# Changing a nanobody against a Prevotella DUF2693 protein

Target, a DUF2693 domain-containing protein from Prevotella sp.: MMSKTISIQTDESRRMMSSWTLELANWLMSEKDMTRREAFLKAHLVRRLLDGLGQGVVVFQYRKENGEIRQARGTLCPGVSEDFDHYEYKRDDSDAFSCADERGVYVYFDLDRRAFRSFAAWRLVEVITEN

Starting nanobody, numbered sequentially like the target: QVQLVESGGGLVQAGGSLRLSCAASGFDVGMPHMHWYRQAPGKEREWVAAINSGGSRIHYADSVKGRFTISRDNAKNTVYLQMNSLKPEDTAVYYCNVINPFNFSKKNMYWGQGTQVTVSS

Predicted structure:
């Protein structure tokens, strides 16, 4: 028996309630002291960004650890950048993903830096363009 | 948690064909973006081919264009590399690589253990 009435007739409602998005939102509430509303909005924004990065190039903004706002052009989609497609991976633990081992931290290939960078979910500001 | 298992390698005569498979599991959301790399003994790891999650964007290294075909079967979470007209210089360990930003675990990039392809003259 459902304690709350939710219309489950749209794909949007199902996406908002996906286990991945819920896990991130719950984590943001517990570990970053976000309100429920803030955490869900942020989790959905991160999900939107990651979906877009997989489909092509996204322009987005995040706050760096030093407080500066960075506008980035990024991708995780094969075939849109020779620099990404042919990025030379090293074998040791100094690979570009070591900082992304932290929960809530995500990597993307930065087209202007021509290297992998990362952002923290709680510091994502905006998704500007998708594709 | 995340597993990548390559298979289909072996010994083949020059001019022959092999089909490699990379079975992926442990992902939370969607099919990952997949790459094939190869590494001959004593050489740097070399990119071979890439395919996006939907299969709509495919790219090849110049050295394999026209001979290799990458494809995927999302129902089986498997990516394939069909290798035709094989040459001795294709001899290498072939690795699949995945970048999946939706994996809530520690890493967003994973490598398989590799499968040996040996092409004899």
């Amino acid at each position: 028996m459902m304690s709350k009435t939710i219309s489950i007739q749209t794909d949007e409602s199902r996406r908002m309630m996906s286990s991945w998005t819920l896990e991130l939102a719950n984590w943001l509430m517990s570990e970053k002291d976000m309100t429920r509303r803030e955490a869900f909005l942020k989790a959905h924004l991160v999900r939107r960004l990651l979906d877009g990065l997989g489909q092509g190039v996204v322009v987005f903004q995040y706050r760096k650890e030093n407080g500066e706002i960075r506008q980035a052009r990024g991708t995780l989609c094969p075939g849109v950048s020779e620099d990404f497609d042919h990025y030379e991976y090293k074998r040791d633990d100094s690979d570009a993903f070591s900082c992304a081992d932290e929960r809530g931290v995500y990597v993307y290939f930065d087209l202007d830096r021509r290297a992998f960078r990362s952002f923290a979910a709680w510091r994502l500001v905006e998704v500007i363009t998708e594709n | 948690q995340v597993q990548l298992v390559e298979s289909g390698g072996g010994l083949v005569q020059a001019g022959g064909s092999l089909r490699l498979s990379c079975a992926a599991s442990g992902f939370d959301v969607g099919m990952p973006h997949m790459h094939w790399y190869r590494q001959a003994p004593g050489k740097e790891r070399e990119w071979v081919a890439a395919i996006n999650s939907g299969g709509s964007r495919i790219h090849y290294a110049d050295s394999v264009k026209g001979r290799f075909t990458i494809s995927r079967d999302n129902a089986k979470n498997t990516v394939y590399l069909q290798m035709n007209s094989l040459k001795p210089e294709d001899t290498a360990v072939y690795y699949c690589n995945v970048i999946n930003p939706f994996n809530f675990s520690k890493k967003n990039m994973y490598w398989g253990q590799g499968t040996q392809v040996t092409v004899s003259s």

All structures and binding effects here are computed predictions, not measurements.

## Ile51Val, Asn97Leu, Asn108Asp

Problem: The starting binder is the template, and its uncertain placement leaves its contacts unknown. Is predicted binding enhanced by Ile51Val in CDR2 with Asn97Leu and Asn108Asp in CDR3?

Solution: No, it is essentially unaltered. The candidate also lacks a reliable pose, and the template stays.

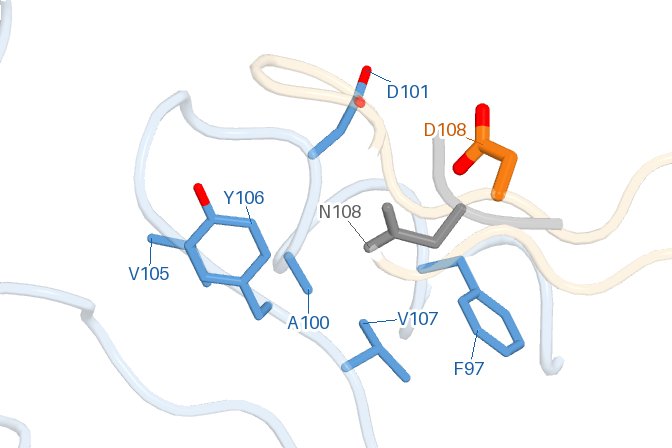
Asn108Asp near target Val105, Tyr106 and Val107, with the old side chain gray, the new orange and target residues blue. Here and below, any dashes link polar atoms that lie close in one sampled model; the text goes by what most predictions agree on, which may be fewer bonds.

## Asn52Asp, Phe102Trp, Phe104Arg, Lys107Gln

Problem: True or false: Asn52Asp in CDR2 with Phe102Trp, Phe104Arg and Lys107Gln in CDR3 would cost the binder some predicted binding.

Solution: True, binding is lost in the prediction. Three charges change and a ring grows, but no dependable contacts show which matters.

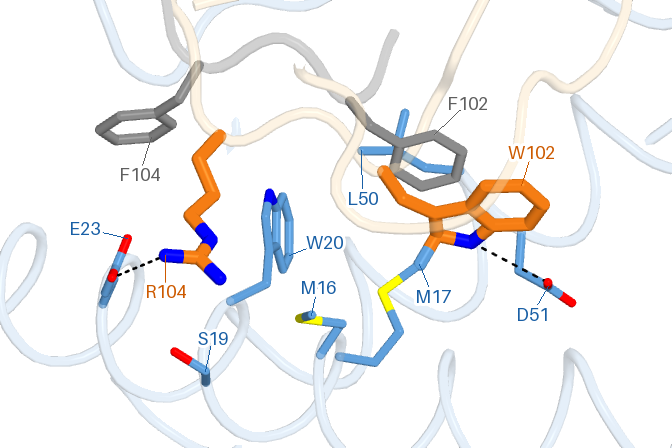
Phe102Trp and Phe104Arg near target Trp20, Glu23 and Leu50.

## Met109Phe

Problem: Is Met109Phe, exchanging a flexible CDR3 side chain for an aromatic ring, likely to make the binder stickier?

Solution: No, predicted binding is likely unchanged. The ring alone does not settle the pose and is not kept.

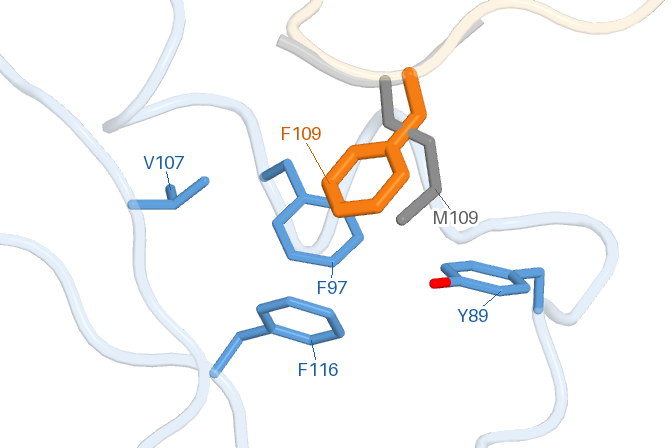
Met109Phe near target Tyr89, Phe97, Val107 and Phe116.

## Asn97Asp, Phe102Arg, Asn108Asp

Problem: True or false: Asn97Asp, Phe102Arg and Asn108Asp, all in CDR3, would boost predicted affinity.

Solution: False; computed affinity goes down. Three new charges could be costly to bury, though the placement is too doubtful to tell.

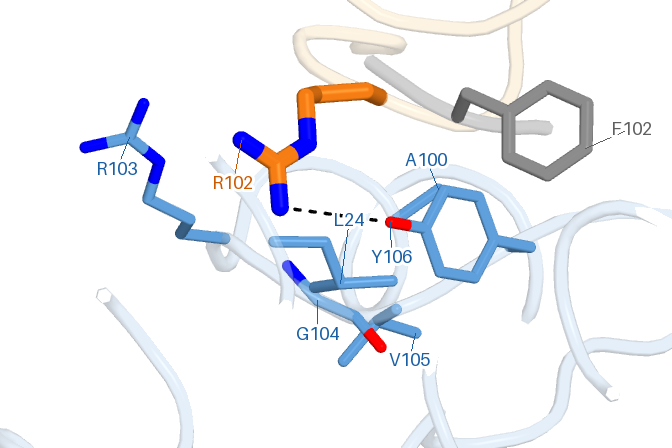
Phe102Arg near target Leu24, Arg103 and Tyr106, with the old binder laid onto the new pose.

## His33Tyr, Ile51Trp, Pro101Leu

Problem: True or false: His33Tyr, Ile51Trp and Pro101Leu, one in each CDR, weaken predicted binding.

Solution: False; predicted binding barely shifts. A pose does emerge, with Tyr33 against target Gly54, Leu101 against target Leu50 and Leu76, and Trp51 without a consistent partner. These contacts bring no clear gain, so the template stays.

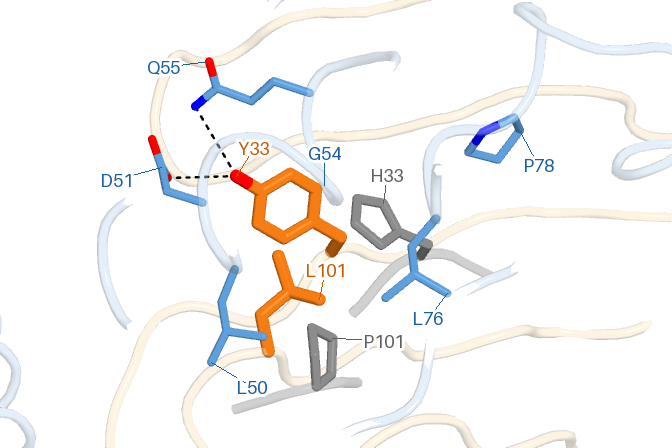
His33Tyr and Pro101Leu near target Leu50, Gly54 and Leu76.

## Ala50Leu, Asn97Phe, Lys107Ser

Problem: Is predicted binding enhanced by Ala50Leu in CDR2 with Asn97Phe and Lys107Ser in CDR3?

Solution: No, it is diminished. With the pose unresolved, no single change can be blamed.

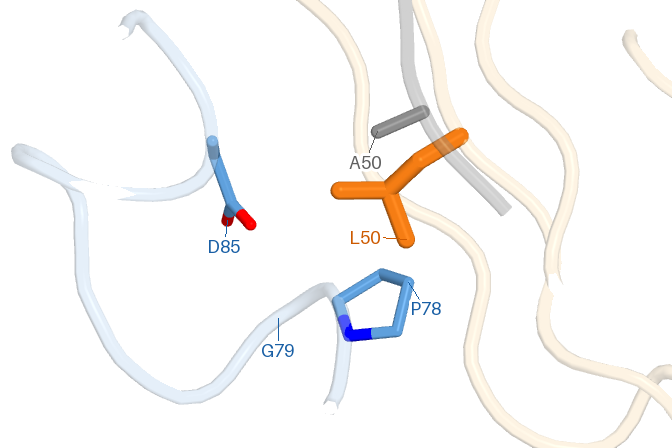
Ala50Leu near target Pro78, Gly79 and Asp85.

## Asp28Ala, Phe104Leu, Lys107Ser

Problem: True or false: Asp28Ala in CDR1 with Phe104Leu and Lys107Ser in CDR3 would sacrifice some predicted binding.

Solution: True, the prediction shows a loss. All three side chains shrink, but no trustworthy contacts explain the result.

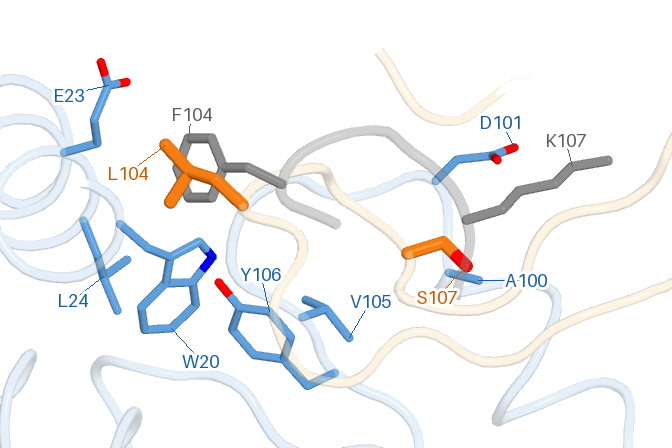
Phe104Leu and Lys107Ser near target Trp20, Glu23 and Asp101.

## Arg57Ser, Phe104Leu, Lys106Gly, Met109Phe

Problem: Is Arg57Ser in CDR2 with Phe104Leu, Lys106Gly and Met109Phe in CDR3 likely to make the binder stickier?

Solution: Yes, it is predicted to be stickier and becomes the template. Phe109 nestles among target Tyr89, Phe97, Val107 and Phe116, a hydrophobic cluster suited to a ring. Leu104 meets the target's helical Trp20 and Glu23 and makes a backbone hydrogen bond to target Arg103. Ser57 grazes target Pro78, and Gly106 skims the target loop around Glu102.

Removing two long, positive side chains may let these contacts form. Met109Phe alone did not help, so credit stays with the combination.

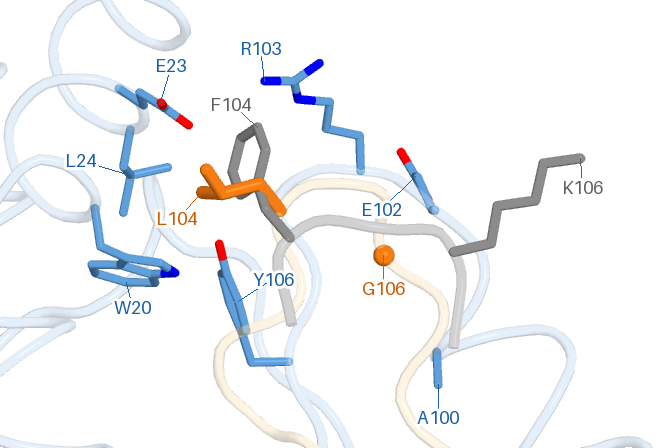
Phe104Leu and Lys106Gly near target Trp20, Glu23 and Arg103.

## Asn97Asp

Problem: Binder Asn97 lightly touches target Tyr89. True or false: Asn97Asp would boost predicted affinity.

Solution: False; computed affinity falls and the pose becomes uncertain. The size hardly changes, so negative charge beside an aromatic surface is the likely cause.

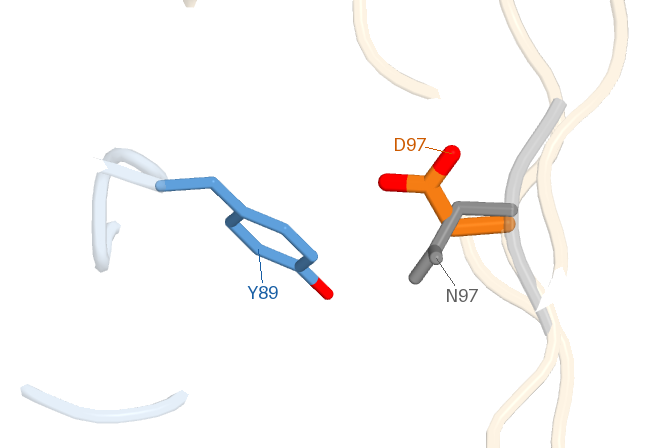
Asn97Asp near target Tyr89.

## Phe102Ile, Leu104Phe, Gly106Phe

Problem: Binder Phe102 lies against target Trp20, Arg47, Leu50 and Asp51, with a backbone hydrogen bond to Trp20. Leu104 shares that tryptophan, and Gly106 skirts the neighboring target loop. True or false: Phe102Ile, Leu104Phe and Gly106Phe make a weaker predicted binder.

Solution: True, it is modelled as weaker, with no settled placement. All three new residues are hydrophobic, so shape may be the trouble.

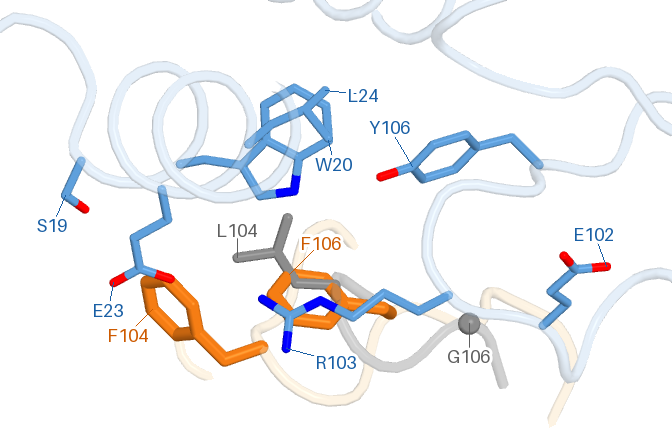
Gly106Phe and Leu104Phe near target Trp20, Glu102 and Arg103, with the candidate laid onto the template's pose.

## Ser57Asp, Phe102Trp, Phe109Ser

Problem: Binder Ser57 brushes target Pro78, Phe102 rests on the target's helices, and Phe109 fills its aromatic cluster. Is predicted binding enhanced by Ser57Asp, Phe102Trp and Phe109Ser?

Solution: No, it is greatly diminished, and the pose is doubtful. Serine probably leaves the cluster unfilled, though the added charge or larger ring may also hurt.

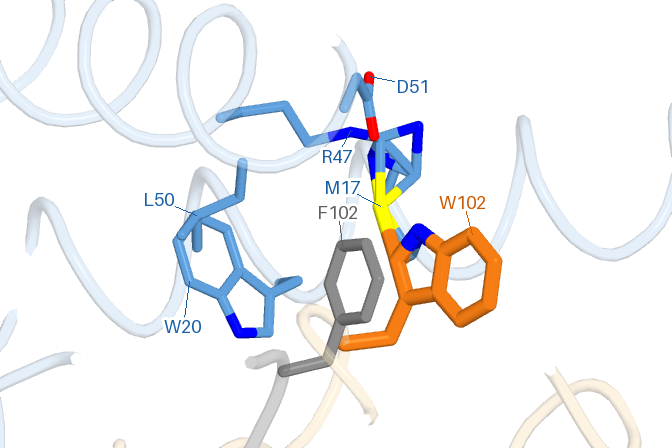
Phe102Trp near target Trp20, Arg47, Leu50 and Asp51.

## His33Lys

Problem: Binder His33, in CDR1, hydrogen-bonds to the backbone of target Gly54 and leans on target Pro78. True or false: His33Lys would cost predicted binding.

Solution: True, much of the predicted binding is lost, along with a reliable pose. Tyrosine was tolerated here amid other changes, suggesting that a flat ring suits this spot better than a flexible, charged chain.

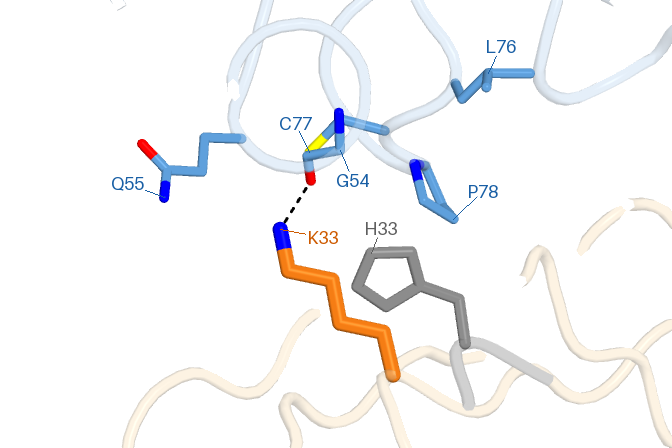
His33Lys near target Gly54 and Pro78.

## Asn108Val

Problem: Binder Asn108 sits against Val107 in a target strand. Is Asn108Val likely to make the binder stickier?

Solution: No, predicted binding is about unchanged, and the template stays. Valine keeps that contact, but the His33 hydrogen bond disappears, as do binder Tyr37's contact with target Tyr89 and binder Ile99's with target Phe116. Extra hydrophobicity here seems insufficient.

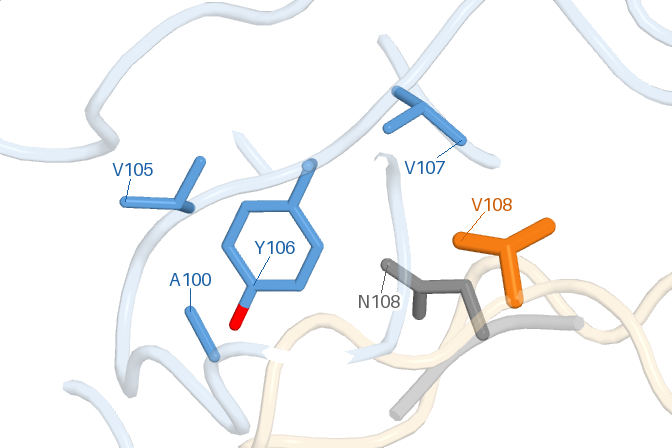
Asn108Val near target Val105, Tyr106 and Val107.

## Ile99Gln, Ser105Trp, Gly106Trp

Problem: In CDR3, Ile99 contacts target Leu76, Phe84 and Phe116, while Ser105 and Gly106 graze target Asp101, Glu102 and Arg103. True or false: Ile99Gln, Ser105Trp and Gly106Trp would raise predicted affinity.

Solution: False; computed affinity drops sharply and the placement is unclear. Glutamine may suit the greasy patch poorly, and two tryptophans may crowd the loop.

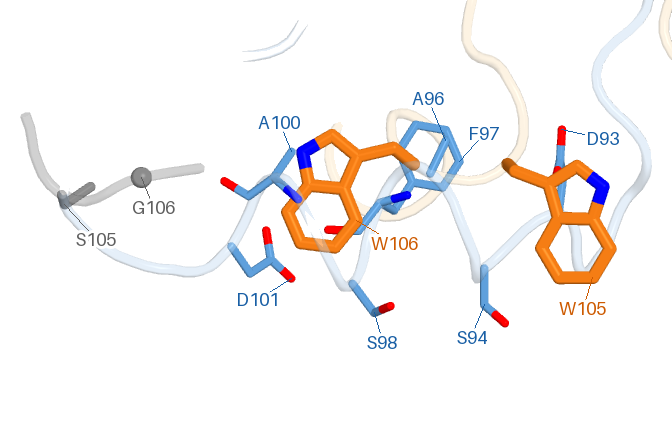
Gly106Trp and Ser105Trp near target Ser94, Phe97 and Asp101, with the candidate laid onto the template's pose.

## Phe102Leu, Leu104Asn, Lys107Asp, Asn108Ser

Problem: Binder Phe102 and Leu104 share target Trp20, Lys107 just reaches target Asp101, and Asn108 meets target Val107. True or false: Phe102Leu, Leu104Asn, Lys107Asp and Asn108Ser weaken predicted binding.

Solution: True, the prediction is weaker and the pose unreliable. Less hydrophobic cover for Trp20, or repulsion between binder Asp107 and target Asp101, could explain it.

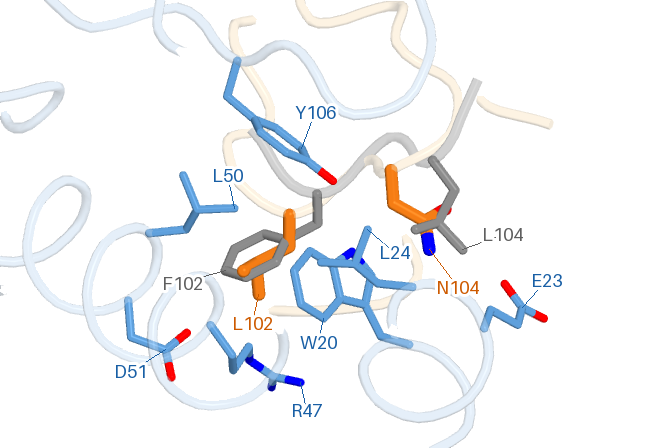
Leu104Asn and Phe102Leu near target Trp20, Glu23 and Leu50.

## Ser57Ile, Asn103Ala, Asn108His

Problem: Binder Ser57 and Asn103 make glancing contact with target Pro78 and Tyr106 respectively, and Asn108 rests on target Val107. Is predicted binding enhanced by Ser57Ile, Asn103Ala and Asn108His?

Solution: Yes, it is greatly enhanced, making this the template. His108 hydrogen-bonds to the backbone of target Val105 and covers target Tyr106 and Val107. Ile57 and binder Asn52 now press on target Pro78, while Ala103 still only brushes Tyr106. Binder His35 and Ile99 lose target Phe84 and Leu76 respectively.

Histidine's polar ring plausibly suits an exposed strand edge, and isoleucine suits proline's nonpolar ring, but their contributions cannot be separated.

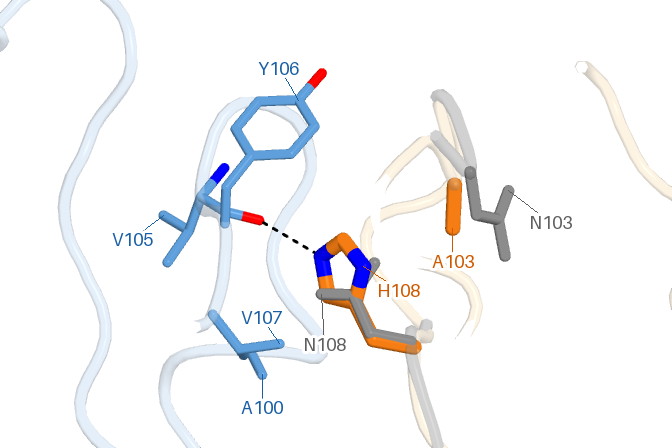
Asn108His and Asn103Ala near target Val105, Tyr106 and Val107.

## Phe102Ala, Leu104Tyr, His108Arg, Phe109Trp

Problem: Binder Phe102 and Leu104 hold target Trp20, His108 follows the target strand, and Phe109 occupies the aromatic cluster. True or false: Phe102Ala, Leu104Tyr, His108Arg and Phe109Trp would cost predicted binding.

Solution: True, the predicted loss is large, and no dependable pose remains. Alanine removes a well-packed ring, and the three larger residues may fit badly.

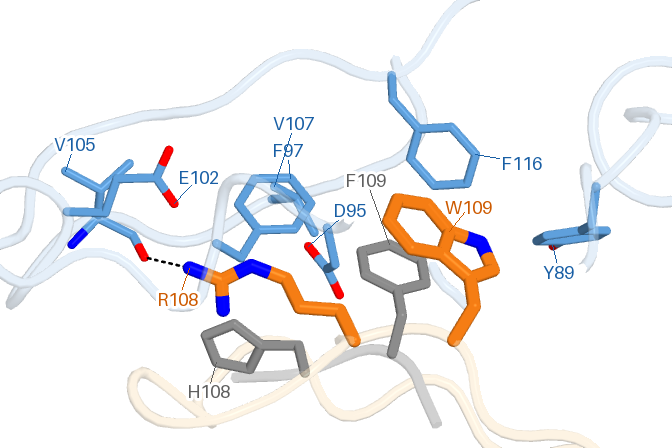
Phe109Trp and His108Arg near target Tyr89, Phe97, Val105 and Val107.

## Asn97Phe

Problem: Binder Asn97 still only grazes target Tyr89. Is Asn97Phe likely to make the binder stickier?

Solution: Yes, it is predicted to be much stickier, and the change is kept. The new ring lies against Tyr89, and binder Ile99 regains target Leu76. Binder Asn52 and Ile57 leave target Pro78, and His33 loses a hydrogen bond to target Leu76's backbone.

Aromatic packing probably drives the gain. The same change appeared in a candidate that fared worse, so its value likely depends on the surrounding sequence.

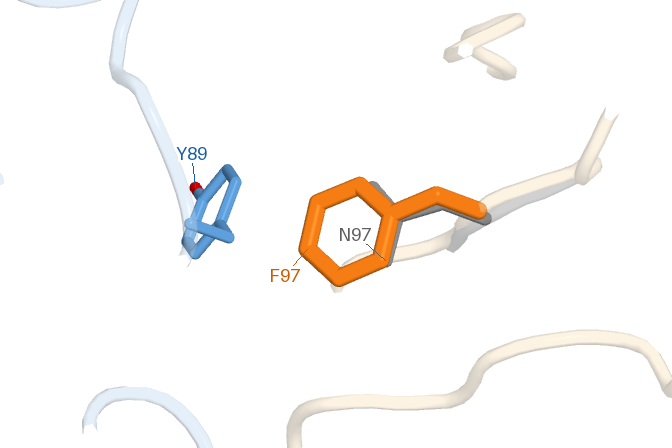
Asn97Phe near target Tyr89.

## What this target wants

That candidate is the best overall, with a confidently modelled interface and far better predicted binding than the start. It carries Arg57Ile, Asn97Phe, Asn103Ala, Phe104Leu, Lys106Gly, Asn108His and Met109Phe.

Final sequence: QVQLVESGGGLVQAGGSLRLSCAASGFDVGMPHMHWYRQAPGKEREWVAAINSGGSIIHYADSVKGRFTISRDNAKNTVYLQMNSLKPEDTAVYYCFVINPFALSGKHFYWGQGTQVTVSS

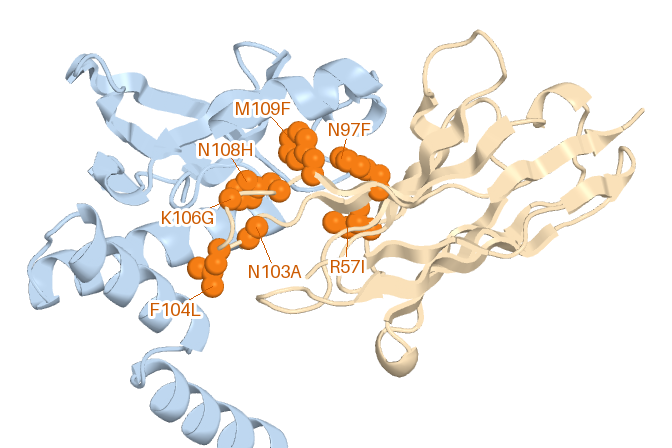
The final complex, with the target pale blue, the binder pale orange and changed side chains as orange spheres.

The predictions favor a CDR3 that covers two hydrophobic regions. At the target's aromatic cluster, they favor phenylalanine at binder positions 97 and 109 and isoleucine at 99, with framework Tyr37 and Trp111 also meeting target Tyr89. Around target Trp20, they favor binder Phe102 and Leu104; every candidate replacing Phe102 fared worse, though always alongside other changes.

Backbone hydrogen bonding on the target suits histidine: binder His33 reaches target Gly54, and His108 reaches target Val105. The clearest things to avoid are aspartate at binder position 97 and lysine at 33. Combined changes also caution against bulk at 105 and 106 and polar replacements at 99, 104 and 109.